# Changing a nanobody against an Acinetobacter aminoglycoside adenylyltransferase

The binder covers a surface of helices and loops on aminoglycoside (3'') (9) adenylyltransferase from Acinetobacter. It is a 117-residue nanobody that meets this target through CDR2, CDR3 and part of its framework. All structures and binding effects here are computed, and none has been tested by experiment.

Target sequence: MQSLNHDESHQLESVKQLLQQVFQDKLYAIYLYGSYVDGGLKRKSDLDILVIIERAITASERQQIAKVLLQISVPVGHASARALEITILDKNSITALQPPYPYQLQYGEWLRDELLNGAQLNSQYDPDISILLKQAQLQHVTILGPDLNHWLPAISHKQVKDALRETYPEIIAHWKDDQDERNQILALCRIAYTLNKKTIVSKDTAAMWCLKFLDQDNQALLQLMIDEYTGRGNEQSWPDLHLALSKIVEILKQNIEPLLSDDLGNR

Starting binder: EVQLVESGGGLVQPGGSLTLSCAASGFTFSTTNMAWYRQAPGKKRELVAFIYNDGNIGYMDSVKGRFTISRDNAKNSVYLQMNSLRAEDTAVYYCAARLPRRGLRSWGQGTLVTVSS

This is the structural model for those sequences.
């Protein structure tokens, strides 16, 4: 059973206080999900926080929240505190609309440089919200408010698959581009697992499952990436990383793509 | 298919000017947030400037007042006007589109800017 450390607990309390100040009686719920609740926080994992409010958020409130979150959150890999990922949803939008769902705000450390240089967060429709909600329904910790599954109808596998049809092609097109190849390969493993097993698990669990599709050399490389992700091994350089990973990507594509296209016959 | 094609790089003397262009296709440009990044040899890629679909613009401190980012939604293009160039501005410059989810970005191939006397 995992507990937050002192710094992480302080960060969560600071976030809770901020949200209570801004939203008051319109703050409906706060949940932890993701790696905190599924296999434990990994060395470079974010702390994933889902916030539910009962109204739309204003531009002024987005700026206020982002400014404070820049002070509470830290960059990925910080020694003592945790990078935060925070998604704020309006309960009415989620219960009344069809996917893709809008978020009112999404904060993550990938935005830090832009936010420090004057960027303003906006609301957007995002197919990933279906995947996020399914993850949280499968496993979460309630920090504030009623249990998620009492008020949110079950997110179907069809909704998750529809979201993956939009997000998967972007990963395939760009997995080399952002010097984030290892994380993108683990994300592909999670997509393969999700489509095959109709449930969502952590990146390391999904990648362990994917080892069975690989030959011995590709297993060794994927195992190294799993060990790096979980903190059981140090990050190592690998000769010709893009070429080696491309072989793994092709195997994963051959598993994933038929499962994404099979609903065309079920119309 | 998303495509970003940068142009306008070259060799320029210190104090000089260049205009970089990025032609975009394969996505709805008018609703997409755009940026310029640069990468000097042996360095990490760093944000230079951004321009959001709602007109929100920002610059890294070392280029403020010298560089101007703009966009033309009718031409699906984003531009970087670089004035008062310094040797430290030497880098490959990349156009980036921030796709609508979780920090995923699409990149161009880059255009080289060399500032030397």

Numbering runs sequentially along each chain and follows no antibody scheme. Each step changes the working design, the best binder so far, and is compared with it.

## Step 1: R98I

For the binder carrying R98I, the predicted association is strongly disfavored relative to the working design. In CDR3, R98 forms a salt bridge with target E114, which the uncharged isoleucine only grazes. Binder R105 moves its own bridge from target D178 to E114, apparently without making up the loss. R98 stays.

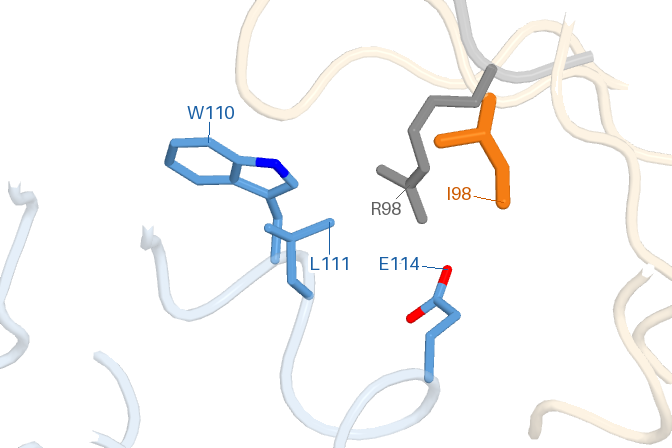
R98I beside target W110, L111 and E114, with the old side chain gray, the new one orange and target residues blue. These views use one predicted model apiece and draw its polar contacts as dashes; the discussion ignores those that don't recur across predictions.

## Step 2: R98W

With R98W in place, modeled binding is much weaker. Tryptophan rests against target W110 and E114 and hydrogen-bonds to the latter, but cannot pair charges. Binder Y52 loses its hydrogen bond to target E114 and binder R105 its salt bridge, while framework Y37 and W107 gain hydrogen bonds. Bulk seems a poor substitute for arginine here, and the change is dropped.

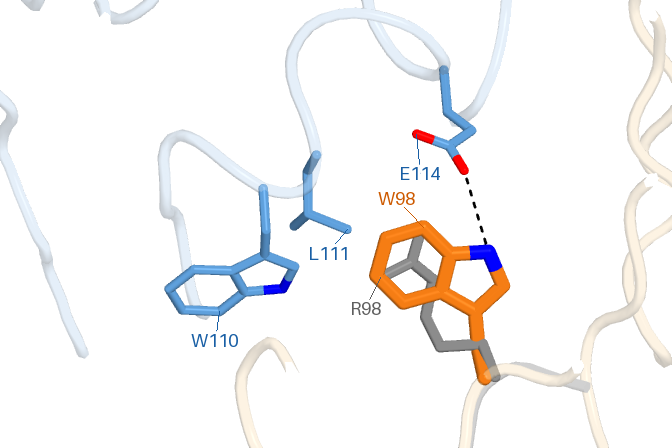
R98W with target W110, L111 and E114.

## Step 3: R101Y

Relative to the working design, R101Y leaves the predicted association about the same. This CDR3 position gives up a salt bridge to target E170, keeps contact with target D128 and adds packing against target T167 and I171. The packing may offset the lost charge pair. R101 is kept.

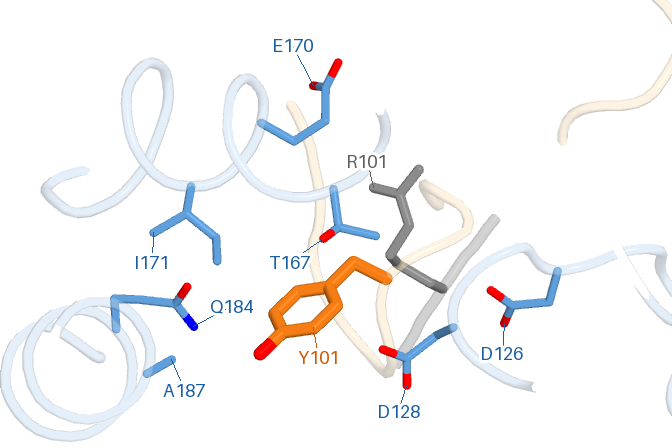
R101Y among target D128, T167, E170 and I171.

## Step 4: N56L, R102Q and S106T

Together, N56L, R102Q and S106T are a large predicted loss for binding. Beforehand, N56 in CDR2 hydrogen-bonds to the target backbone at G118 and Q120. In CDR3, S106 bonds to target H174 and R102 brushes target Q106 and W110. A leucine side chain cannot make hydrogen bonds, but the variant has no reliable pose, so the cause remains open. None is kept.

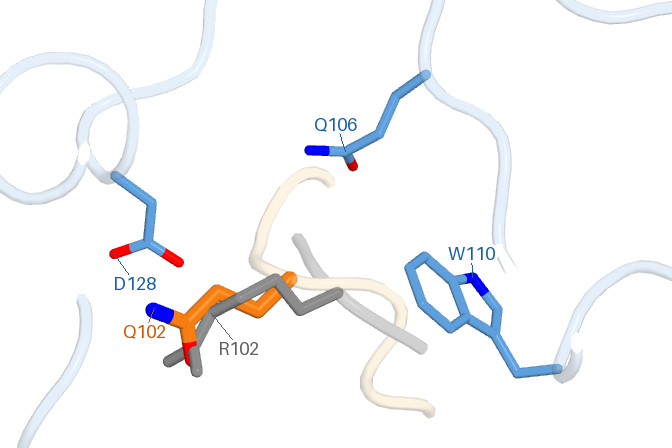
R102Q near target Q106, W110 and D128.

## Step 5: R98K, R101H and G103R

This step tries R98K, R101H and G103R; binding drops, per model. K98 loses the bridge to target E114, and H101 trades the bridge to target E170 for contact with target P127. R103 pairs with target E85 and lies against target W110, while binder R105 picks up E114. The new charge pairs appear not to replace the old ones, and the set is discarded.

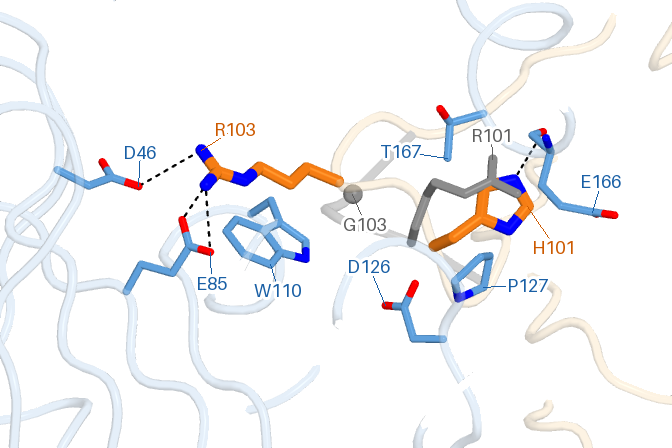
R101H and G103R with target E85, W110 and P127.

## Step 6: N33E, R98E and R102N

For the binder carrying N33E, R98E and R102N, the computed association is heavily disfavored, and no dependable pose emerges. N33 in CDR1 has no stable contact to lose and R102 only light ones, whereas R98 pairs with target E114. Adding two acids and removing two arginines plausibly causes repulsion from this acidic surface. The working design stands.

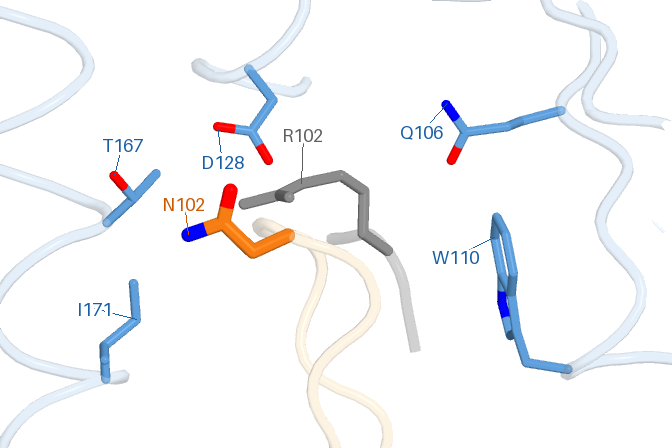
R102N near target Q106, W110 and D128.

## Step 7: G103A

With G103A in place, predicted binding is about the same. The added methyl group in CDR3 settles against target W110, which glycine only skims. Binder R102 gains contact with target Q106, and binder W107 a hydrogen bond to target D178. These additions bring no evident benefit, so G103 remains.

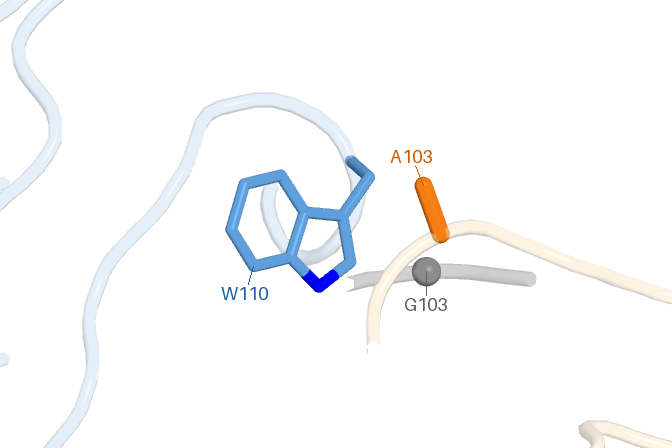
G103A beside target W110.

## Step 8: T32H and P100R

Relative to the working design, T32H with P100R strengthens the modeled association. P100 in CDR3 hardly reaches target Q124 and D126, whereas R100 forms salt bridges with target E166 and E170 and bonds to E170 through its backbone. Position 32 in CDR1 has no persistent contact either way.

Binder R105 loses its bridge to target D178, and binder N56 its contact with target A119. The new arginine is the likelier source of the gain, although neither change is tested alone. Both enter the working design.

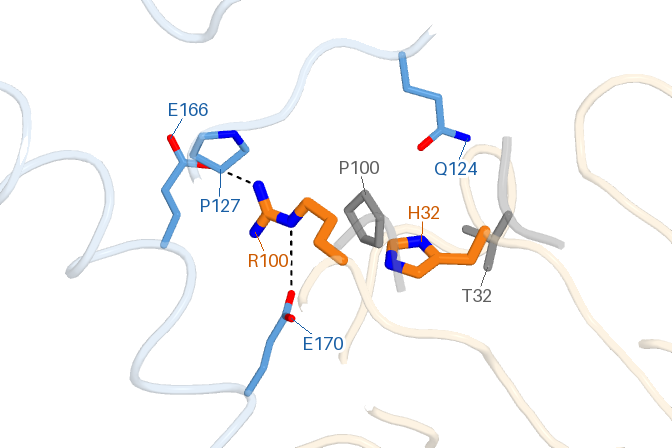
P100R and T32H with target Q124, P127, E166 and E170.

## Step 9: Y59P and G103P

The pair Y59P and G103P is a large loss for computed binding. Neither position has much target contact before or after, yet the pose shifts. Binder Y52 leaves target E114 for Q120 and N122, and binder F50 loses target N117. Proline restricts the backbone, so distortion of CDR2 or CDR3 is a reasonable inference. Both changes are dropped.

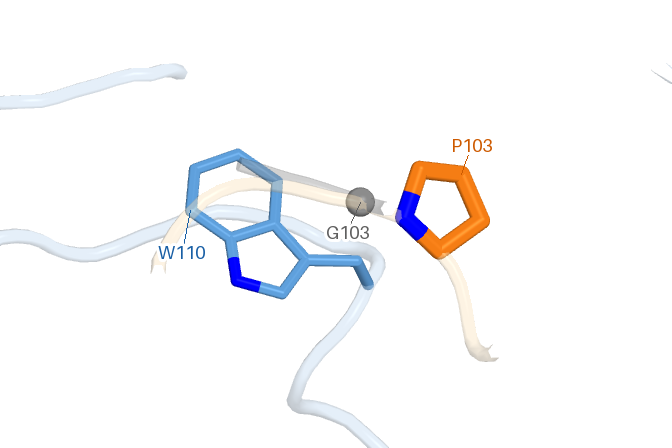
G103P beside target W110.

## Step 10: R100K, G103L and S106Y

With R100K, G103L and S106Y tried together, binding falls sharply, per model. K100 hydrogen-bonds to target W110 and Q124 in place of the bridges to E166 and E170. L103 leans on target W110, and Y106 keeps the bond to target H174 while reaching D177.

Binder R101 gains a bridge to target E85, but binder Y52 loses its bond to target E114. The lost glutamate contacts may outweigh the added packing, and the set is discarded.

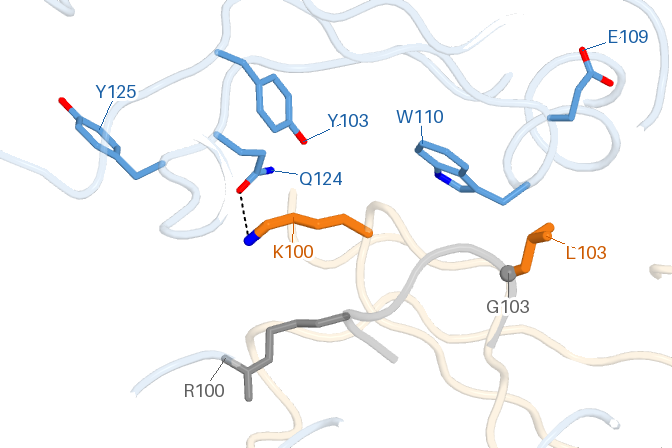
R100K and G103L near target W110 and Q124, with the old binder laid onto the new pose.

## Step 11: D54I and Y59P

For the binder carrying D54I and Y59P, both in CDR2, the predicted association is strongly disfavored. Isoleucine cannot reproduce a side-chain hydrogen bond such as that from D54 to target N122, while Y59 only brushes target N117. No trustworthy pose is available to explain the result. Y59P, shared with step 9, is a suspect but is not isolated. Neither is kept.

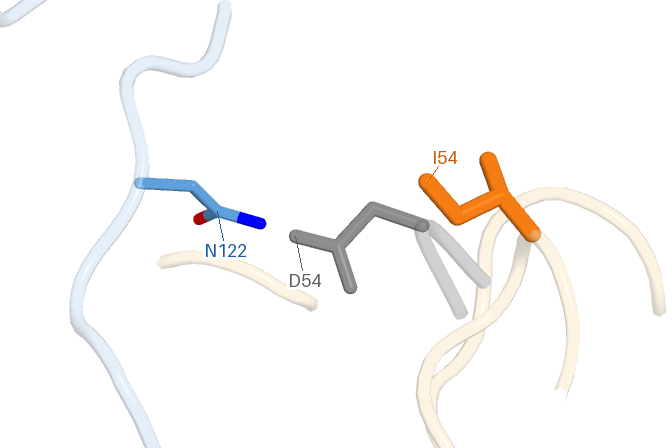
D54I near target N122, with the variant laid onto the earlier design's pose.

## Step 12: N56Q

With N56Q in place, modeled binding is stronger. In the current working design, N56 merely rests against target Q120. Glutamine carries the same amide one methylene farther out and hydrogen-bonds to that residue's backbone, so reach probably explains the gain. N56Q is carried forward.

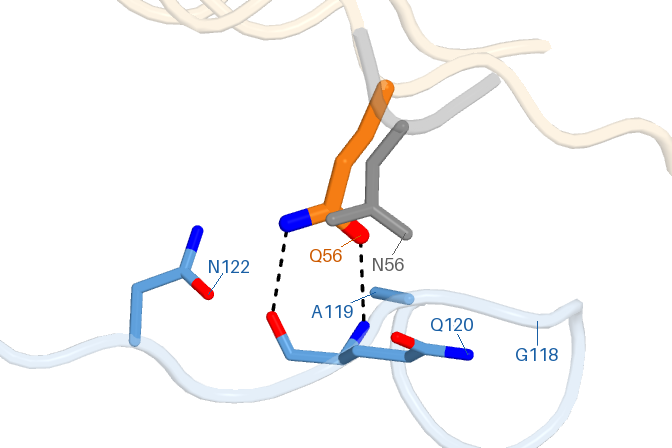
N56Q with target G118, A119, Q120 and N122.

## Step 13: T31I, Y52R and R105P

Relative to the working design, T31I, Y52R and R105P together strengthen the predicted association. In CDR2, R52 replaces tyrosine's hydrogen bond to target E114 with a salt bridge, while binder R98 loses its own bridge there. In CDR1, I31 meets target E170, where threonine has no lasting contact. P105 gives up only faint CDR3 contacts.

The pose shifts, adding hydrogen bonds from binder T28 to target E170 and from binder Y37 to target D113. Target E114 thus keeps an arginine partner while CDR1 joins in, which may explain the gain, though no single change can take the credit. All three are adopted.

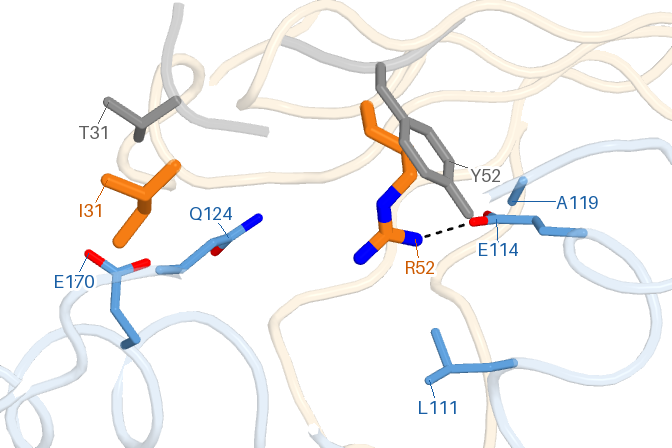
Y52R and T31I with target E114, A119 and E170.

## Step 14: N33D, N53D and Q56N

The combination N33D, N53D and Q56N is a large predicted loss for binding. D33 puts a negative charge close to target E114, which N33 only grazes. In CDR2, D53 keeps the hydrogen bond to target Q124, and N56 the one to the backbone of target Q120.

Binder Y37 loses its bond to target D113, and new salt bridges from binder R98 and R101 do not rescue the variant. Repulsion at D33 is a plausible cause. The set is dropped.

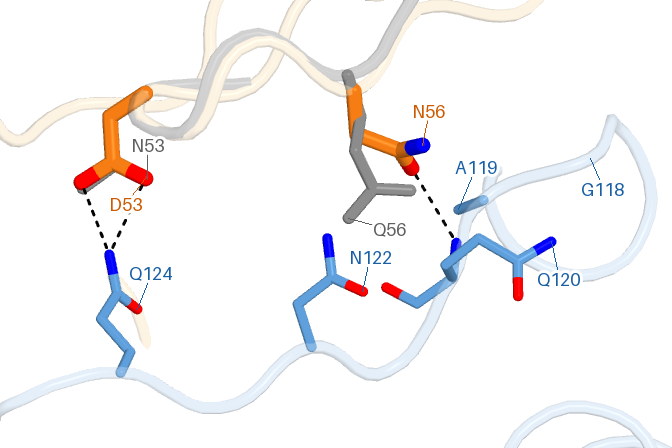
Q56N and N53D with target A119, Q120 and Q124.

## Step 15: Q56N

This step tries Q56N alone; binding holds steady, per model. Both amides touch target Q120 and bond to its backbone, suggesting that the extra length is no longer needed in the shifted pose. This also points to the aspartates as the trouble in step 14. Q56 stays.

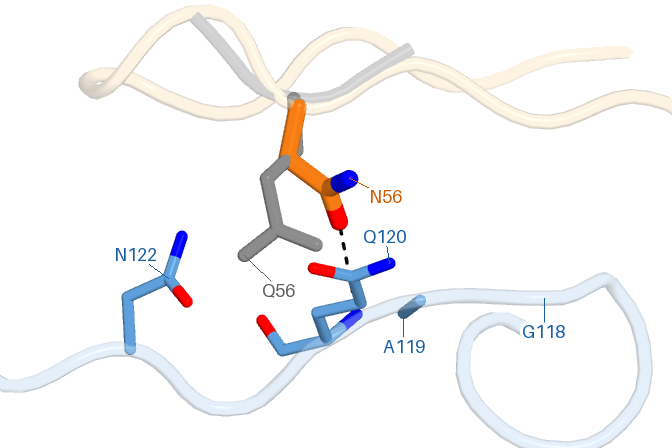
Q56N with target G118, A119, Q120 and N122.

## The resulting design

The best design is the one from step 13, carrying T31I, T32H, Y52R, N56Q, P100R and R105P. Its interface is modeled with confidence, and its predicted binding is far better than that of the starting binder.

Final binder: EVQLVESGGGLVQPGGSLTLSCAASGFTFSIHNMAWYRQAPGKKRELVAFIRNDGQIGYMDSVKGRFTISRDNAKNSVYLQMNSLRAEDTAVYYCAARLRRRGLPSWGQGTLVTVSS

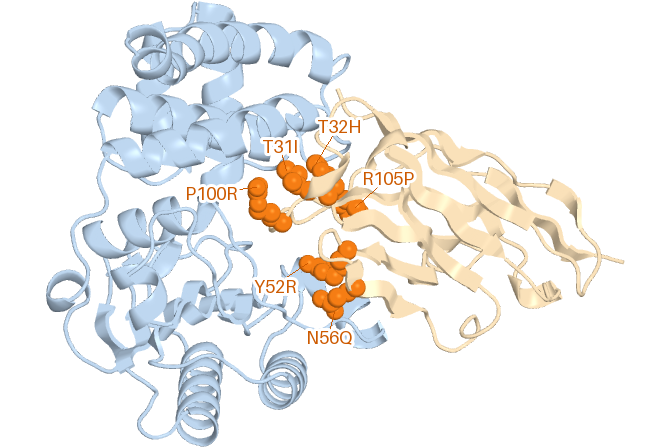
The whole final complex, with the target pale blue, the binder pale orange and side chains that differ from the start as orange spheres.

## What this target wants

The predictions favor arginines placed against the target's acids. In the final pose, binder R52 pairs with target E114, R100 with target D126, R101 with target E85, and R102 with target D177 and D180. Partners move with the pose: binder R98 now lies against target W110, and every variant replacing it while it bridged E114 fares worse. Not every arginine is essential, since R101Y is neutral in the starting design and R105P is part of a gain.

Around these charges, the models favor hydrogen bonds from an amide at binder 56 to the target Q120 backbone, from binder N53 and D54 to target Q124, and from binder H32 and S106 to target H174. Nonpolar binder residues supply packing, with L47 and F50 around target E114 and N117, and I31 and L99 against target E170.

The predictions disfavor added acids near target E114 and the loss of its arginine partner at binder 52 or 98. Combinations with proline at binder 59 or 103, or with nonpolar residues at 54 or 56, also fare poorly, although those changes are never tested alone.